User: The target is RNA pyrophosphohydrolase: MVDSDGFRPNVGIILANAAGQVFWARRIGQNAWQFPQGGIKAQETPEEALFRELEEEVGLAPADVEVMGCTRGWLRYRLPRRLIRSRSRPVCIGQKQVWFLLRLVGEEEQVQLDRSERPEFDHWRWVDFWHPVQEVVFFKRRVYTRALQELGPLLFPDGLPRQPPVGRPRRSAPPRGCRRA

The starting nanobody, numbered sequentially like the target, is: QVQLVESGGGLVQAGGSLRLSCAASGRDFPVLSMGWFRRAPGKEREFVATISWINGKTFYTDSVKGRFTISRDHAKNTVSLQMNSLRPEDTAVYYCAASNIVDAGSREEGYNYWGQGTRVTVSA

Expert: None of these binders has been made or assayed; all structures and binding effects are predictions.

User: What does P30F/V31P do in the binder's CDR1?

Expert: It is expected to hurt, so the start remains the running best. Binder P30 nestles against target P46, C70, V98 and F100. Phenylalanine keeps P46 and V98 but trades the other two for G73 and W74, while binder F29 loses target T71, R72 and G73. The larger ring may be displacing its neighbor, though V31P, which removes a faint contact with target E47, could also reshape the loop.

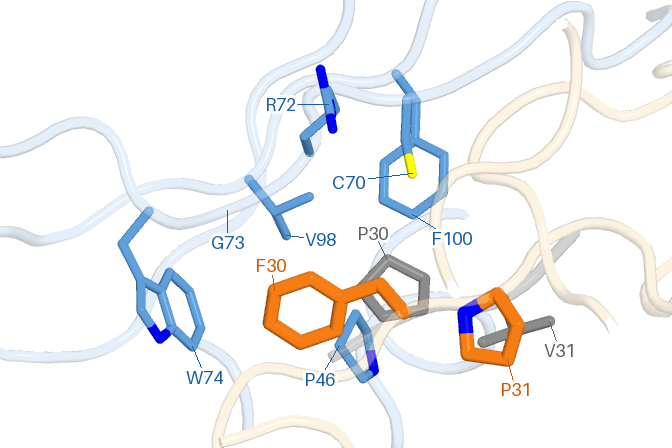
P30F/V31P is shown with old side chains in gray, new ones in orange and target residues, including P46, C70, W74 and F100, in blue. In every panel, a dashed line is a polar contact in that particular model; the discussion ignores those that don't recur across predictions.

User: What about F29Y/P30M?

Expert: This design is about level by the score and is not kept. Binder F29 lies along target T71 through W74 and V98, whereas tyrosine rests on target P46. Meanwhile, binder M30 leaves proline's site for target R72, G73, W74 and V98. The two positions roughly exchange partners, which may explain the even result.

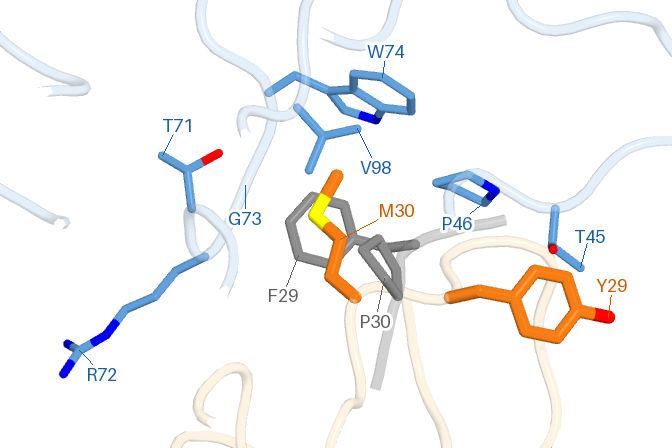
F29Y/P30M appears with target P46, R72, G73, W74 and V98.

User: How does S106G/N112V in CDR3 fare?

Expert: It is superior by the score and becomes the running best. Binder position 106 has no stable contact either way, and V112 leans on target R72 as asparagine does. Valine may suit the arginine's hydrocarbon stem, or glycine may ease a turn, but the contacts cannot separate these possibilities.

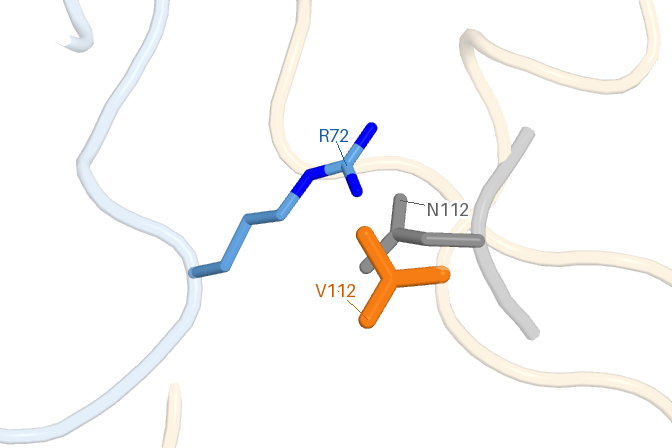
N112V is shown beside target R72.

User: And F29V/L32W/I54S on that background?

Expert: That is computed to be strongly unfavorable and is dropped. In the running best, binder F29 covers target G73 and W74, binder L32 meets target G69, C70 and F100, and I54 in CDR2 touches target V67. The mutant cannot be placed reliably. Shrinking two hydrophobic side chains while enlarging a third plausibly spoils the fit.

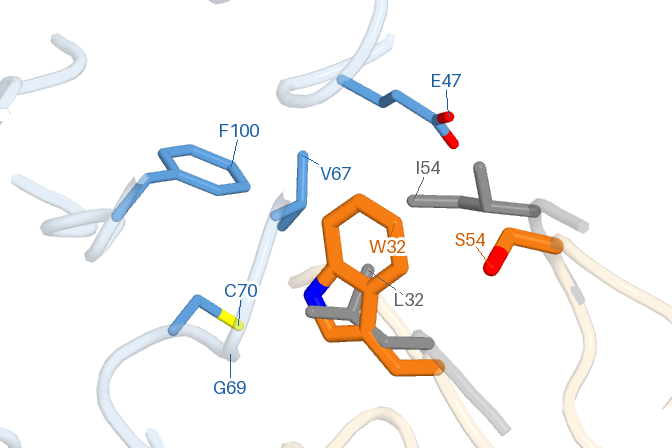
L32W/I54S is drawn with target V67, G69, C70 and F100.

User: What happens with W53L/I101L/D103N?

Expert: It is expected to make little difference, and the running best stands. Neither residue at binder position 53 engages the target steadily. Leucine at 101 preserves isoleucine's hydrophobic contact with L154 on a target helix, and binder N103 gains only a light touch on target M68.

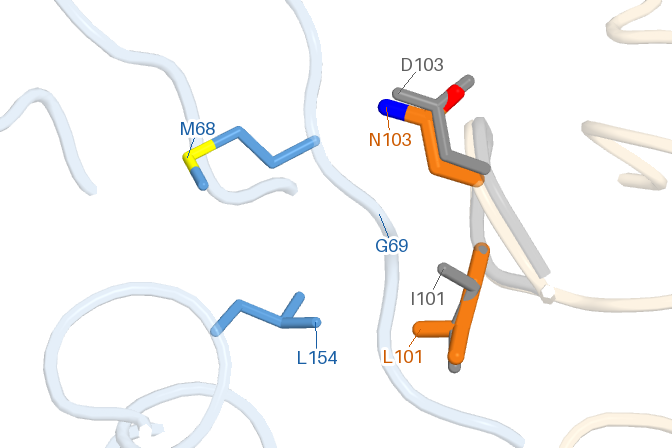
I101L/D103N appears with target M68, G69 and L154.

User: How about F29K/N100H?

Expert: The design is inferior by the score and is set aside. Lysine only grazes target R72 and W74, giving up phenylalanine's packing on G73 and W74. Binder N100 makes two hydrogen bonds to the backbone of target C70, one from its main chain and one from its side chain, and histidine keeps only the first. Either loss could outweigh a new contact between binder L32 and target E47.

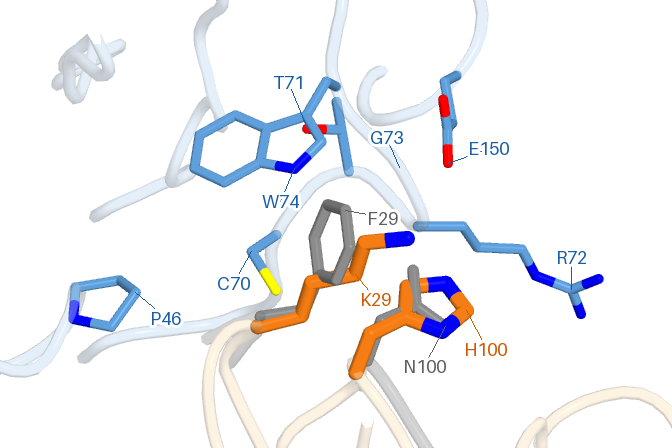
F29K/N100H is shown with target C70, R72, G73 and W74.

User: What is predicted for R27Y/D28E/I101M?

Expert: It is expected to hurt badly, leaving the running best unchanged. Beforehand, binder R27 brushes target E47, binder D28 brushes target P46 and W74, and binder I101 rests on target L154. No trustworthy arrangement emerges for the mutant, so the contacts do not explain such a large drop.

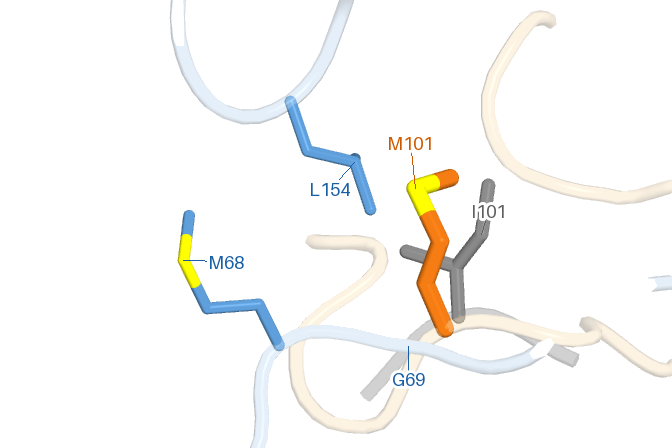
I101M is drawn with target M68, G69 and L154.

User: And F29M/V31I?

Expert: This pair is computed to be favorable and joins S106G/N112V in the running best. Methionine retains target G73 and W74 and also reaches V98 on a nearby strand, perhaps because a flexible chain follows this surface better than a rigid ring. Binder I31 skims target E47 just as valine does. The visible change is at 29, but neither mutation is isolated.

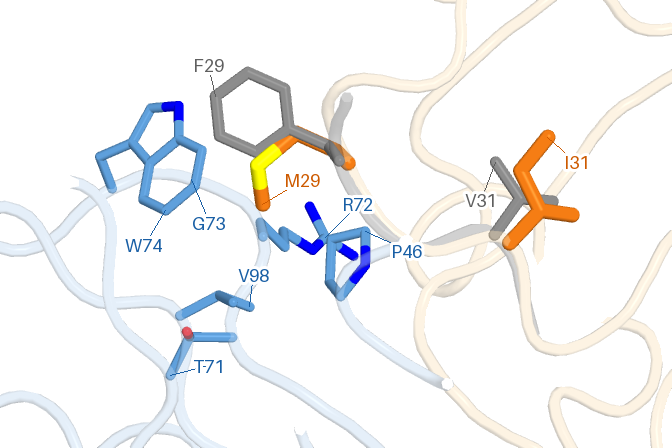
F29M/V31I appears with target P46, G73, W74 and V98.

User: What does D28E/V112Y do?

Expert: By the score it is inferior, and it is not adopted. Binder D28 hardly reaches the target, whereas the longer glutamate packs against target W74, hydrogen bonds to it and forms a salt bridge with target K96. Binder Y112 still contacts target R72, but the backbone hydrogen bond between binder E109 and that arginine disappears. Tyrosine's bulk may disturb CDR3, and exposed polar contacts often barely repay the cost of shedding water.

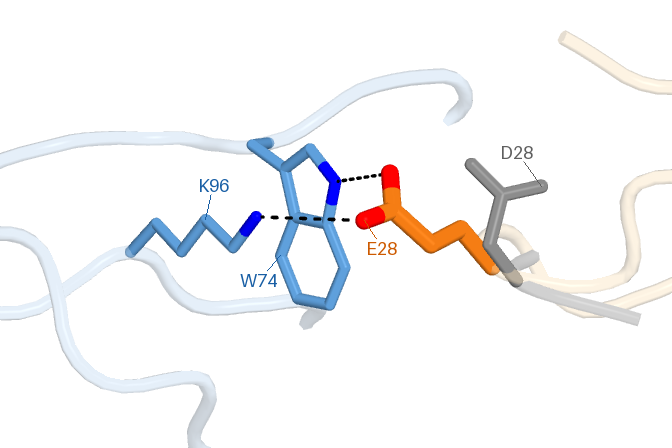
D28E is shown with target W74 and K96.

User: How does P30N/Y111F compare?

Expert: It is far inferior by the score and is discarded. Binder P30 fits against target P46, E47, C70, V98 and F100. Asparagine abandons this largely hydrophobic patch to hydrogen bond with the backbone of target T71 and R72, and binder M29 loses all three packing partners. Binder D28 picks up target W74 and binder L32 picks up target E47, apparently without compensating. Y111F removes only a glancing contact with target R72, so the CDR1 rearrangement seems the likelier cause.

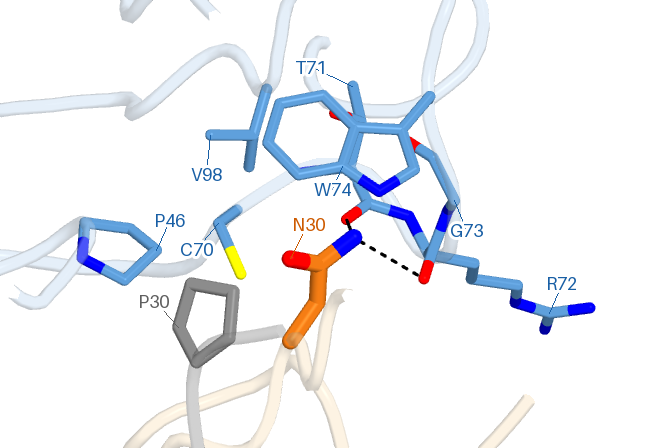
P30N is drawn with target P46, C70, T71, R72 and V98.

User: What about V102F/G110D?

Expert: The pair is computed to be highly unfavorable, so the running best holds. Like valine, binder F102 lies against target V67 and M68 and keeps the main-chain hydrogen bond to M68. Binder position 110 stays at the fringe of target R72. These contacts leave the result unexplained, though ring crowding or lost glycine flexibility could contribute.

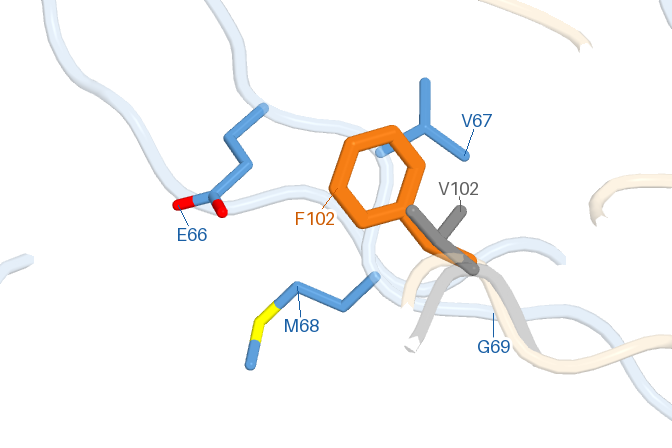
V102F appears with target E66, V67, M68 and G69.

User: And D28F/I54L?

Expert: These mutations are expected to hurt and are left behind. Binder F28 only grazes target P46 and loses aspartate's faint touch on W74, so its hydrophobic ring may be left exposed. Binder L54 meets target V67 as isoleucine does, although its different branching might fit less well.

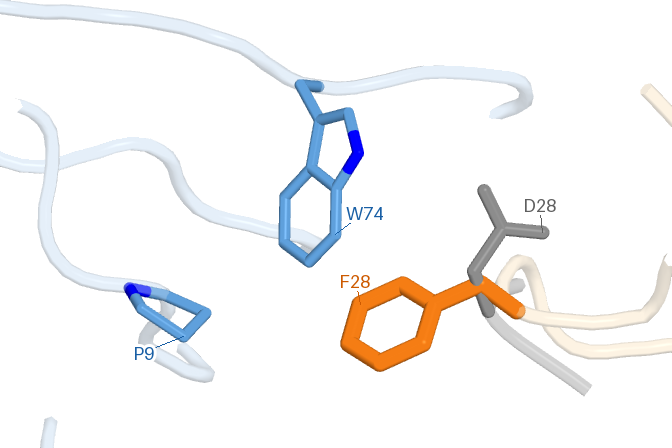
D28F is shown with target P9 and W74.

User: What comes of N100D/Y111F?

Expert: It is expected to hurt greatly and is rejected. Binder D100 forms a salt bridge with target R72 but loses both hydrogen bonds to target C70. The binder also loses the main-chain bond from V102 to target M68, the I54 contact with target V67 and the I101 contact with target L154, while R27 gains target T45. This suggests that the binder peels away from the target strand. Y111F again removes a light touch on target R72, and since both designs containing it fall sharply, it may share the blame.

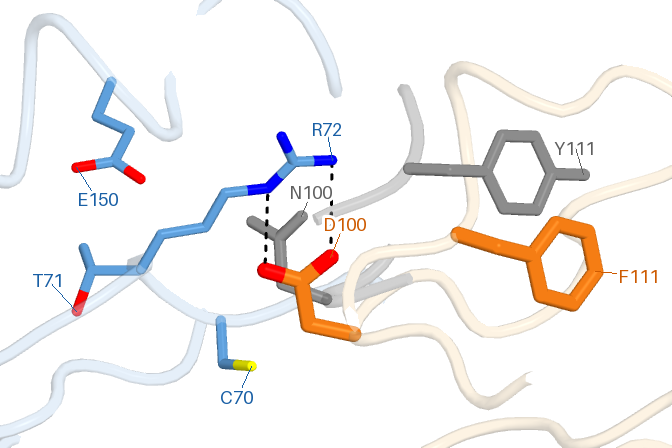
N100D/Y111F is drawn with target C70, T71, R72 and E150.

User: How does P30Q/N100Y/V102L turn out?

Expert: It is far inferior by the score, and nothing carries forward. It replaces the proline on the target's hydrophobic patch along with both residues that pair with the backbone of target M68 and C70. The modelled placement is too uncertain to give new contacts, but altering three central positions together probably leaves little to anchor the binder.

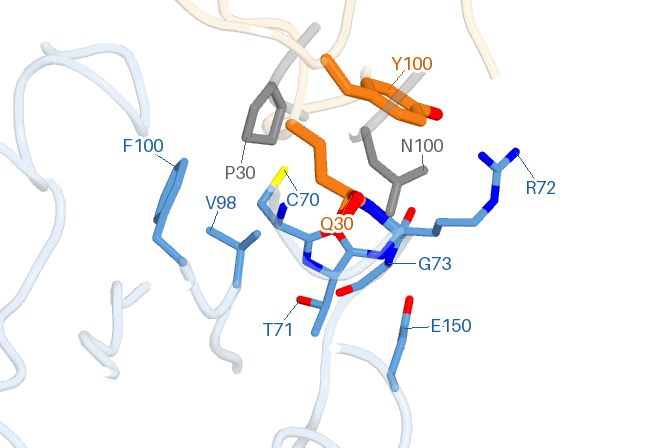
P30Q/N100Y appears with target C70, R72, V98 and F100.

User: What about W53L/I101L/G110N?

Expert: This design is expected to help, and all three mutations enter the running best. Binder L53 has no steady partner, L101 keeps target L154, and N110 only skims target R72, as glycine does. W53L/I101L is neutral alongside D103N, which hints at a role for G110N, but that comparison uses an earlier background. The contacts do not account for the gain.

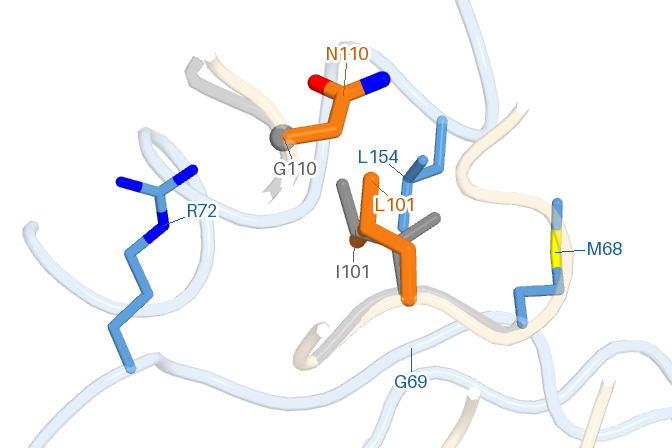
I101L/G110N is shown with target M68, G69, R72 and L154.

User: And L101Y/V112N?

Expert: It is computed to be unfavorable and is not retained. Binder position 101 still meets target L154, and 112 still meets target R72. Both mutations put more polar side chains in place of aliphatic ones, which may suit the leucine and the arginine's stem less well.

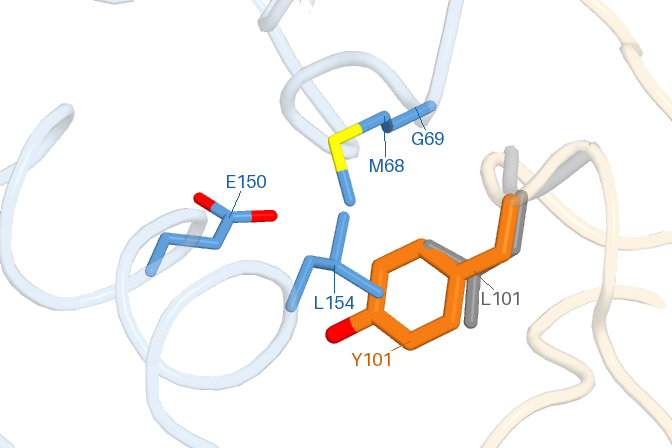
L101Y is drawn with target M68, G69, E150 and L154.

User: What does M29F/I31V/V112N do?

Expert: Restoring these starting residues is inferior by the score, so the running best stays. Binder F29 keeps target G73 and W74 but loses V98, while positions 31 and 112 keep their partners. Binder L32 gains target E47, and binder Y113 gains a hydrogen bond to the backbone of target R72, evidently not enough to compensate. The result agrees with the earlier gains without singling out one mutation.

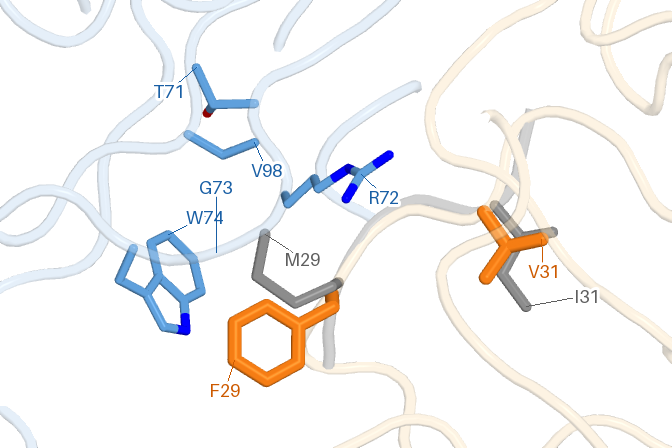
M29F/I31V appears with target R72, G73, W74 and V98.

User: How does N100Y/V102I/E109W fare?

Expert: It is computed to be very unfavorable and is not kept. Binder Y100 retains the main-chain bond to target C70 but lacks asparagine's side-chain bond. Binder I102 still touches target V67 and M68 but loses its hydrogen bond, and W109 loses the backbone bond to target R72. Binder L32 and I54 also part from target F100 and V67, respectively. Despite a new backbone bond between binder I31 and target E47, the added bulk seems to loosen the modelled strand pairing.

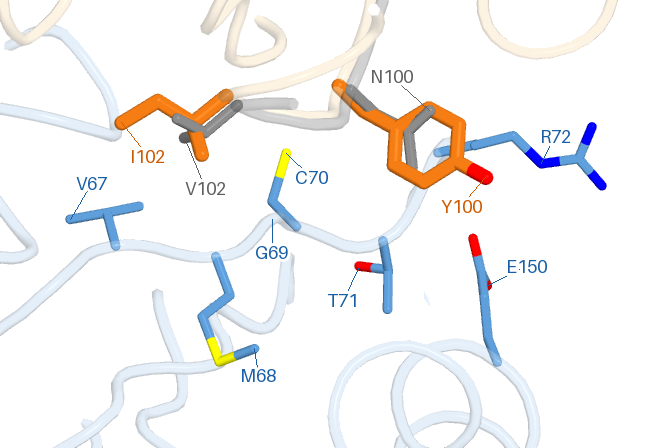
N100Y/V102I is shown with target V67, M68, C70 and R72.

User: Which design is best overall?

Expert: The one carrying F29M/V31I/W53L/I101L/S106G/G110N/N112V is far superior to the start by the score, and its interface is confidently predicted.

Its sequence is: QVQLVESGGGLVQAGGSLRLSCAASGRDMPILSMGWFRRAPGKEREFVATISLINGKTFYTDSVKGRFTISRDHAKNTVSLQMNSLRPEDTAVYYCAASNLVDAGGREENYVYWGQGTRVTVSA

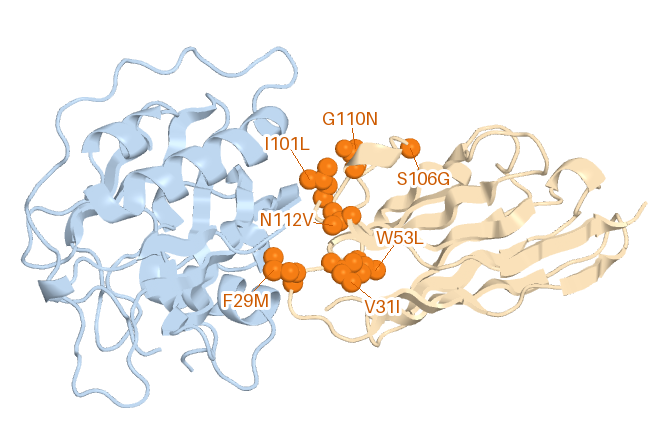
The whole final complex is shown with the target in pale blue, the binder in pale orange and side chains that differ from the start as orange spheres.

User: What does this target want from a binder?

Expert: The predictions favor a CDR3 that pairs with the target strand from V67 to C70. Binder N100 supplies two hydrogen bonds to target C70, and a compact V102 bonds to target M68. Beside them, leucine or isoleucine at 101 covers target L154, while V112 and a backbone bond from E109 engage target R72.

They also favor closely fitted hydrophobic side chains in the other binder loops: M29 on target G73, W74 and V98, P30 and L32 around target C70 and F100, and I54 on target V67. Binder R27 adds a salt bridge to target E47.

Since every design changes several residues, single-position preferences are inferences. Still, the predictions argue against polar replacements at binder positions 30 and 112, lysine at 29, replacing N100, enlarging V102, and accepting a new salt bridge at the cost of backbone hydrogen bonds.